The binder covers a largely helical face of a SAV-6107-like HEPN domain-containing protein from Streptomyces, a surface where exposed tryptophans and leucines lie among charged side chains. The binder itself is a 74-residue minibinder with two helices. All structures and binding outcomes here come from computer prediction, not from measurement.

Target sequence: MDHEHWLRGQRLEACRALLAAYDEYAIAASMLTRALEREVEGSRDIGHAFGQAVSAFRNAYWQVRLVGSADVREHASRLRRHFEDHKDCVDQWLDAVLSMQGATIASARAEEERLRVQLGELHDAFMETASRAVSERPANA

Starting binder: MKLKFLSKKGLSPEELKEIKEYAEAIEEEIESSDKSLETNPPKNKEEVEKLSKKYMGLNKRLAKFDDKILDALN

Structure prediction before any mutation:
């Protein structure tokens, strides 16, 4: 099996894996931020799931970075940067809750909502780009 | 940047600076490797797997700082 055939298969799988990792992150982040708003028991398990989702997203991103086409890599990079910003905001919110800093909590909560919307937009853009890359197979090769 | 916004209870300013510098060094290594890939992409399955293991290791090192914050959620 030549490298180009193998690489095309890897590109599809890498994009699929990053999209799946995004979905798991979105779920885990939603669970954690709901817990932060409500101060519910079981936050440790929710926090652990969030950390696992962060790590999985970072690892899936690097597969796209290693095998993706230039256009796919560019959109994945944008998605990853917004992912990191959103994750940092969630961490700030968590720290503010643990430090009982009410003004910081309100600021972090508002910023999380803004960043979550932007992250969703970048996710949609990456999904569209990945879909195009799969559809644009060479006809004359 | 991610550690810059988080203040762990009981950490001195010097400890926070050291943690930030360590995380930034890891991020710089990742970024340097990222730039190298633009001109010298992996050529086969074995090179992809080697680089993938490298980046997974770097991400694990970054994850150590994230886990300390989440351990405080109790």

Changes are always to the binder, and the residues they contact belong to the target. Each mutant is made from, and compared with, the working design, which is initially the starting binder.

Binder D34, in helix 1, rests against target W62 and holds R65 through a salt bridge and a backbone hydrogen bond. What does D34E do?

Prediction: Stability is expected to stay about the same. The pose shifts, and glutamate keeps those contacts while reaching target Y61 and R80. Either acid seems to suit this arginine-rich spot. D34 stays.

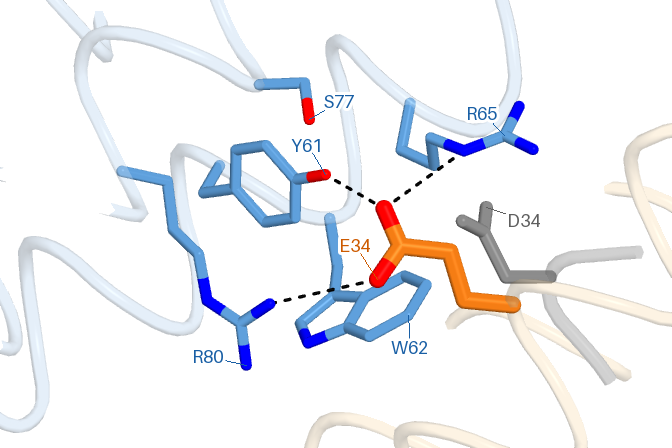
D34E near target Y61, W62, R65 and R80, with the old side chain gray, the new one orange and target residues blue. Throughout, dashed lines are the polar contacts of just the one model drawn; only those that persist from model to model count as bonds in the text.

In helix 2, Y55 lies against target W62 and L66, M56 meets target N59, and L62 grazes R58. How does Y55F+M56I+L62T fare?

Prediction: This mutant is predicted to destabilize the complex and is dropped. No reliable pose emerges, so there are no contacts to interpret. Two new beta-branched residues might weaken the helix.

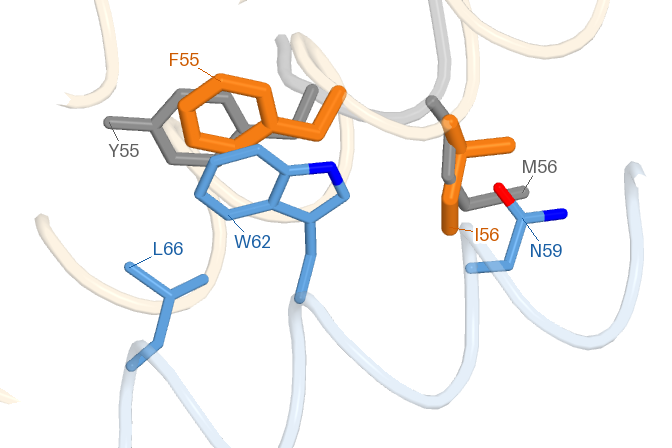
Y55F and M56I with target N59, W62 and L66.

E38 only brushes target R65, and A72 has no steady partner. What follows from E38Q+A72W?

Prediction: Little difference is expected, and neither change is kept. Q38 settles against R65, but the tryptophan finds no lasting contact, so its bulk apparently goes unused.

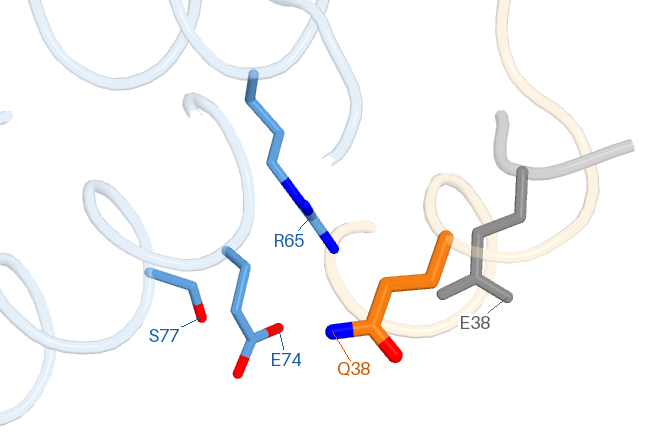
E38Q with target R65, E74 and S77.

Loop residue K2 pairs with target E84 and touches D88, but sits near the like-charged R58. V48, in helix 2, contacts W6 and V67. What about K2L+V48I?

Prediction: The complex is predicted to be about as stable as before. L2 leaves the interface, while I48 keeps valine's partners, suggesting that the K2 salt bridge is dispensable. The working design stands.

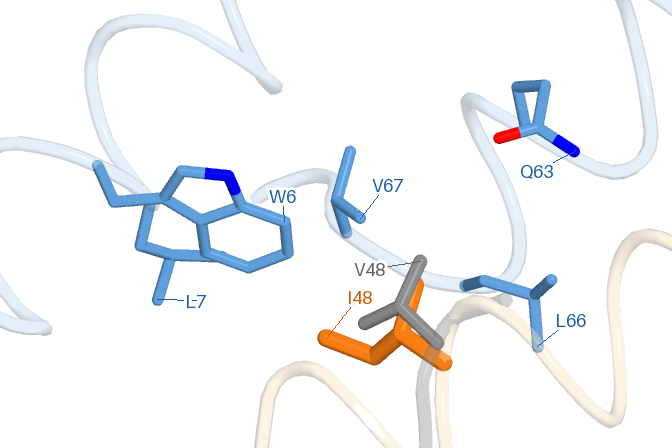
V48I with target W6, L66 and V67.

K2 has that same salt bridge, A63 has no steady contact, and L70 skims target G47 and L94. What is the effect of K2E+A63V+L70V?

Prediction: The combination is expected to hurt and is discarded. With no dependable pose, the loss cannot be traced to any one change.

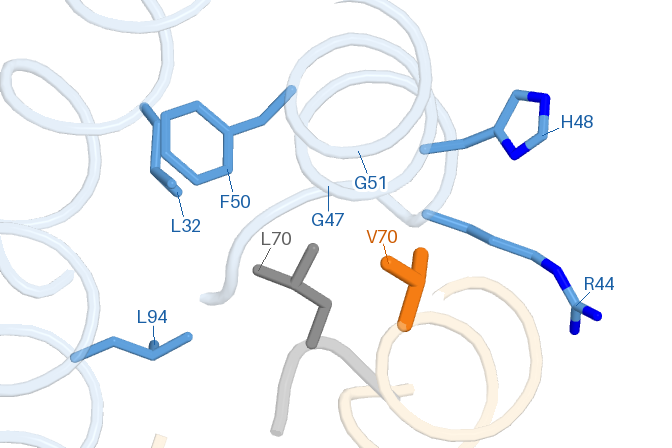
L70V with target G47, F50, G51 and L94.

E24, in helix 1, has no steady target partner, whereas D66, in helix 2, forms salt bridges with R58 and K87. How does E24K+D66Q compare?

Prediction: It is predicted to stabilize the complex and becomes the working design. K24 makes no lasting contact, and Q66 only grazes K87. The pose shifts, bringing binder E31 and D34 into salt bridges with target R80, and binder L3 against V97. The new seating may outweigh the lost bridges, though neither change can be credited alone.

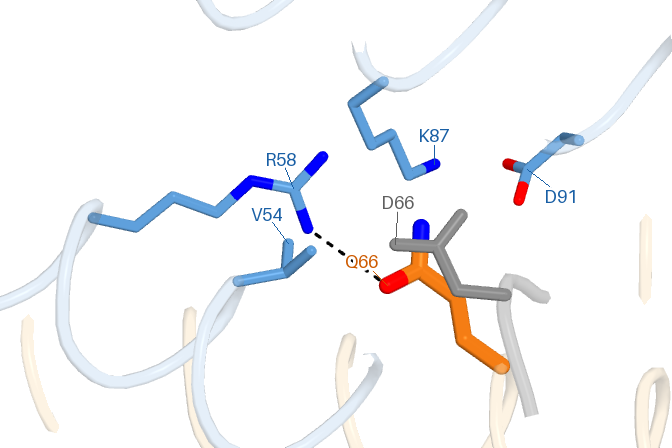
D66Q with target V54, R58, K87 and D91.

L70, near the end of helix 2, now rests on target G47. What happens with L70Y?

Prediction: This change is expected to help greatly and is carried forward. Tyrosine lies against target G47, H48, F50, G51 and L94, and hydrogen-bonds to D91. Nearby, binder D71 and L73 engage target R44. Glycines have no side chain, so G47 and G51 probably leave a hollow that a broad ring fills better than leucine does.

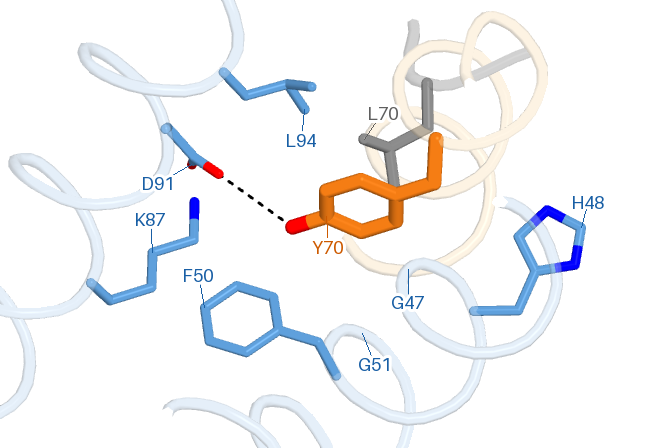
L70Y with target G47, H48, F50, G51, D91 and L94.

L3, in the N-terminal loop, currently has no steady target contact. What does L3Y do?

Prediction: No real change in stability is predicted. Tyrosine also stays clear of the target, so an aromatic ring seems to add little without a surface to meet. L3 remains.

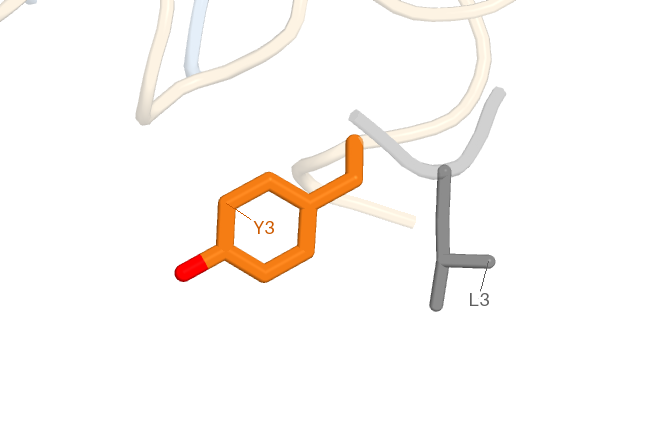
L3Y, with the old binder overlaid on the new pose and no target residue close enough to draw.

In helix 1, I30 contacts target W62, and L37 contacts R65 and L66. Loop residue P42 also touches L66. How does I30T+L37F+P42I fare?

Prediction: Destabilization is predicted, and the mutant is set aside. The pose shifts: T30 leaves W62, F37 moves to target R73 and E74, and I42 meets L7. Salt bridges from binder K20 to D95 and from E31 to R80 disappear. Giving up the packing on W62 and L66 is a plausible cause.

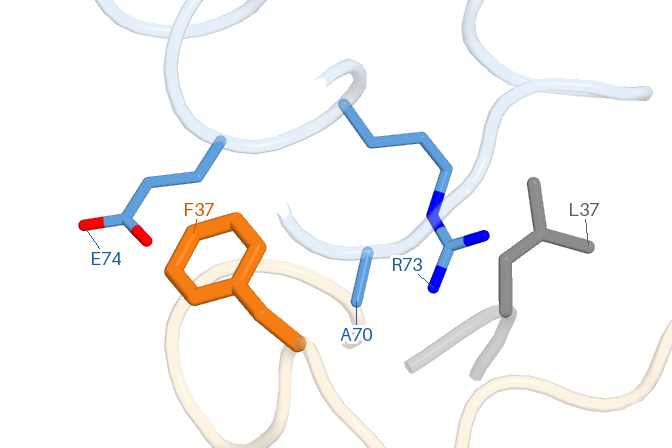
L37F with target A70, R73 and E74, the old binder overlaid on the new pose.

L37 sits on target R65 and L66, while L73, in the C-terminal loop, touches S43, R44 and L94. What comes of L37V+L73I?

Prediction: The pair is expected to hurt and is not kept. V37 retains only L66, I73 retains only L94, and the binder's tail loses hydrogen bonds to target G42 and R44. Thinner contact at either site could be responsible.

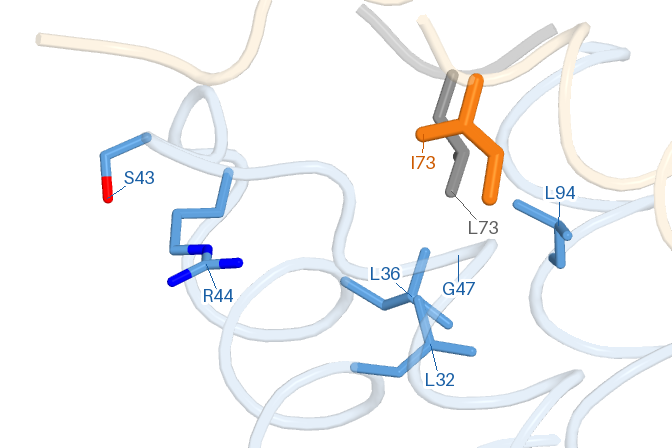
L73I with target S43, R44 and L94.

Loop residue K8 has no steady partner, and L73 still meets target S43, R44 and L94. What about K8F+L73I?

Prediction: This is expected neither to help nor to hurt appreciably. F8 finds target L98, while I73 again keeps only L94 and binder N74 loses its backbone bonds to G42 and S43. Gains and losses may cancel. Neither change is adopted.

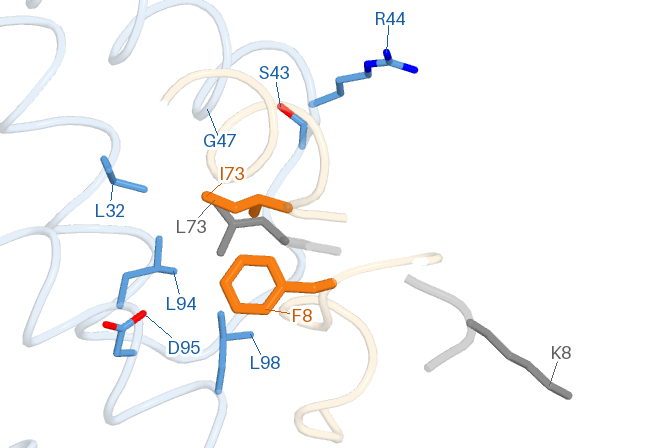
K8F and L73I with target S43, R44, L94 and L98.

Y70 occupies the patch around target G47 and G51 and bonds to D91, while A72 touches L98. What is the effect of Y70L+A72E?

Prediction: The complex is predicted to be strongly destabilized, so the working design stays. L70 contacts only G47, E72 scarcely reaches L98, and binder D71 and L73 release R44. This undoes what L70Y achieved alone, making the lost ring the likely main cause, though a charge beside L98 may contribute.

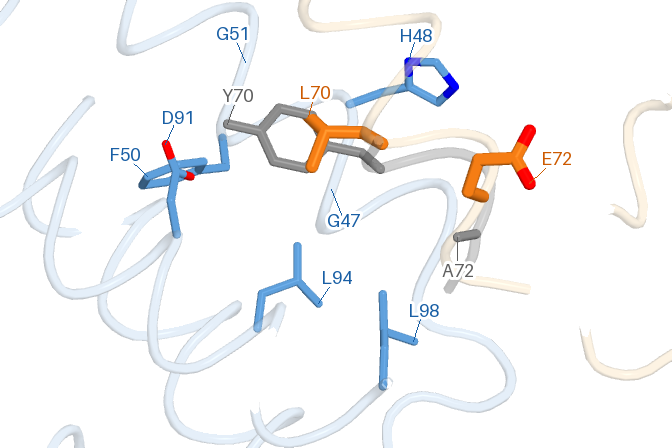
Y70L and A72E with target G47, F50, G51, D91, L94 and L98.

D34 lies against target W62 and forms salt bridges with R65 and R80. Loop residue K43 grazes H3. How does D34N+K43Y compare?

Prediction: It is expected to hurt and is dropped. N34 keeps W62 but loses its links to both arginines, while Y43 reaches L66. Since glutamate is tolerated at position 34, the missing negative charge is a reasonable suspect, although K43Y is not tested separately.

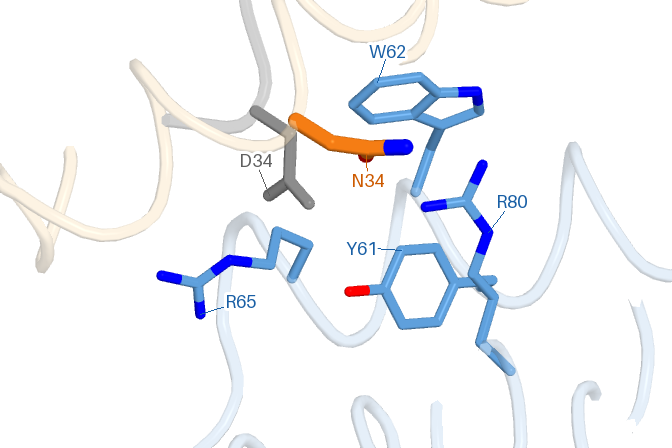
D34N with target W62, R65 and R80.

Binder M56 leans on target N59. What does M56Q do?

Prediction: Predicted stability hardly moves. Glutamine makes only glancing contact with that asparagine, which suggests the methionine's packing contributes little. M56 stays.

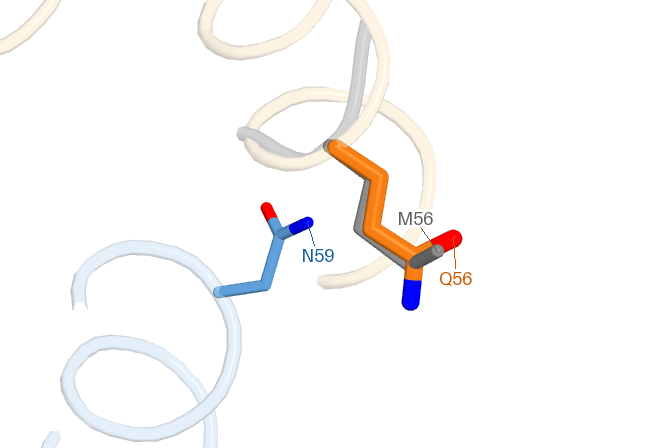
M56Q with target N59.

K45 lies against target W6, Y70 covers the G47 and G51 patch, and D71 hydrogen-bonds to R44 and H48. What follows from K45L+Y70R+D71G?

Prediction: These changes are predicted to destabilize the complex, and none is kept. L45 still meets W6. R70 touches F50 and L94 and pairs with D91, but leaves the glycines and approaches the positive K87. G71 loses its contacts. A salt bridge may be a poor substitute for the ring, and glycine may also loosen the helix end.

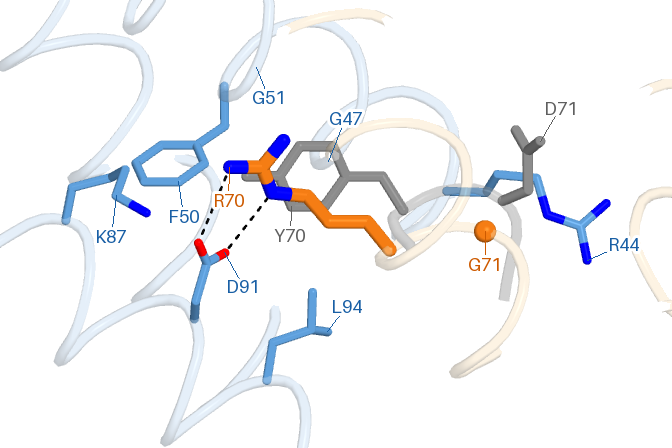
Y70R and D71G with target R44, G47, F50, K87, D91 and L94.

L73 contacts target S43, R44 and L94. What happens with L73I by itself?

Prediction: An essentially neutral effect is expected, and L73 remains. Here isoleucine keeps the same partners and adds a backbone hydrogen bond to R44. This tolerance points to L37V as the likelier source of the predicted loss in L37V+L73I.

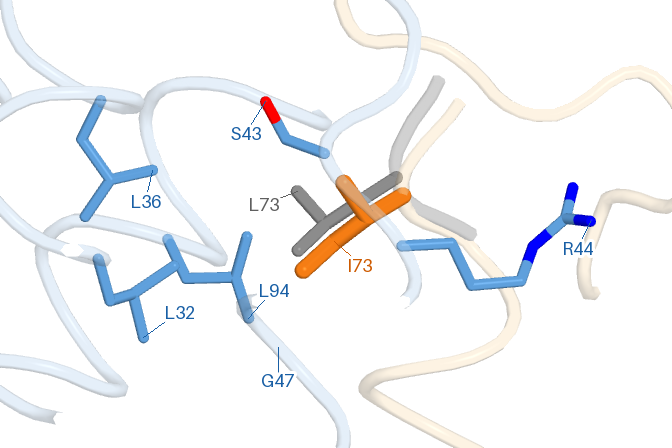
L73I with target S43, R44 and L94.

S33, in helix 1, has no steady contact, V48 touches target W6 and L66, and A63 skims S55. How does S33L+V48I+A63L fare?

Prediction: The mutant is expected to help and becomes the working design. L33 stays off the target, I48 contacts W6 and V67, and L63 reaches G51, Q52 and S55. The added packing at position 63 is a plausible reason, since the earlier mutant carrying V48I is neutral, but no change is isolated. The earlier valine at 63 gives no clean comparison, as it comes with other changes.

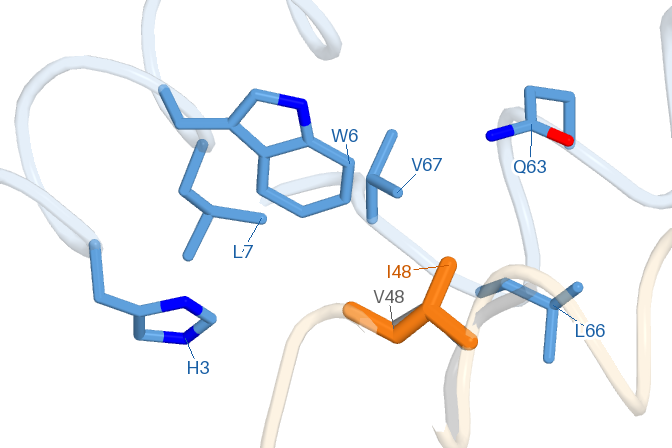
V48I with target W6, L66 and V67.

Loop residue K4 has no steady partner, K45 rests on target W6, and I69 brushes L94 and L98. What about K4N+K45L+I69L?

Prediction: A large destabilization is predicted, and the mutant is discarded. N4 and L69 make no lasting contact, and L45 stays on W6. Elsewhere, binder Y55 trades L66 for R58, and N74 loses its bond to S43. These modest differences do not readily explain so large a drop.

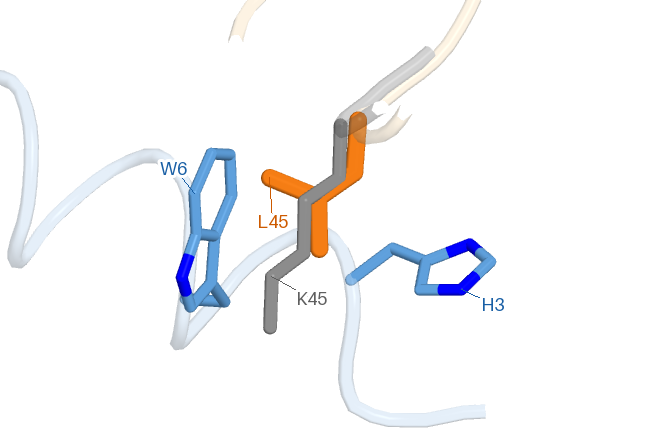
K45L with target H3 and W6.

K2 now has no steady contact, E31 forms a salt bridge with target R80, and A72 touches L98. What comes of K2R+E31N+A72V?

Prediction: The complex is expected to remain about as stable, so nothing is carried forward. R2 stays free, N31 hydrogen-bonds to R80, and V72 contacts L94 and L98. Binder D34 picks up a salt bridge with R80, perhaps making up for the lost charge.

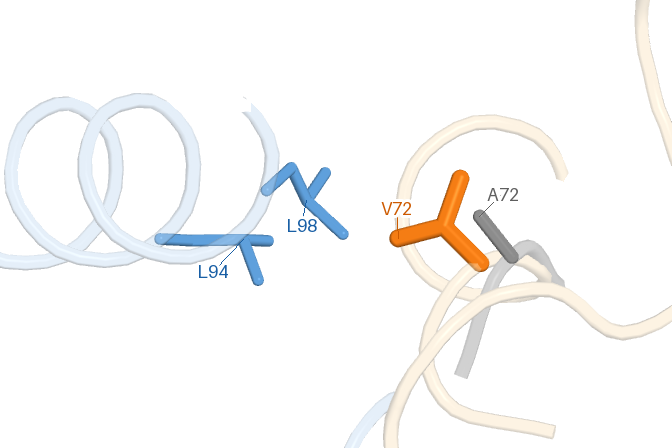
A72V with target L94 and L98.

The best design overall carries E24K+S33L+V48I+A63L+D66Q+L70Y. It is predicted to form a much more stable complex than the starting binder, with a confidently modelled interface.

Final binder: MKLKFLSKKGLSPEELKEIKEYAKAIEEEIESLDKSLETNPPKNKEEIEKLSKKYMGLNKRLLKFQDKIYDALN

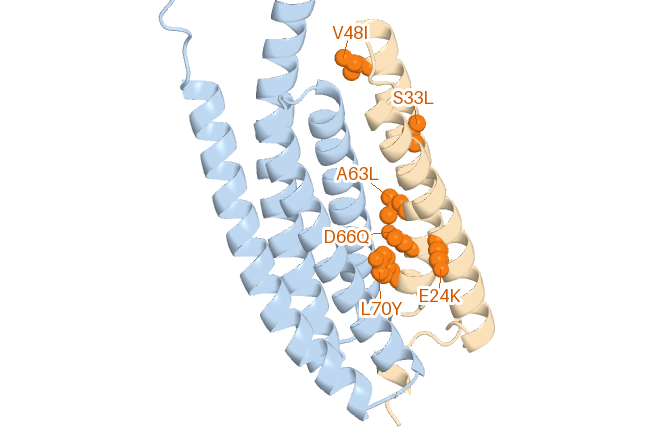
The whole final complex, with the target pale blue, the binder pale orange and side chains that differ from the start as orange spheres.

Above all, the predictions favor tyrosine at binder position 70, spread over target G47, H48, F50, G51 and L94. Its hydrogen bond to D91 is absent from the final model, so the packing seems the more consistent feature. Neighboring binder residues extend this patch: L63 meets target G51, Q52 and S55, D71 bonds to R44 and H48, and leucine or isoleucine at 73 covers S43 and L94.

Farther along the interface, the predictions favor keeping binder I30, L37, L51 and Y55 against target W62, R65 and L66, with valine or isoleucine at 48 against W6. Position 34 appears to need an acid, aspartate or glutamate, facing target R65. Binder K20, E27 and E31 add salt bridges to target D95, R58 and R80, though the last seems replaceable.

The predictions argue against leucine, valine or arginine in place of Y70, against removing the charge at 34, and against disturbing the packing at 30 and 37. Both mutants carrying K45L are also expected to hurt, for no clear reason. Most of these warnings rest on combined changes and are tentative. Adding bulk where a side chain finds no target surface is predicted to bring little by itself.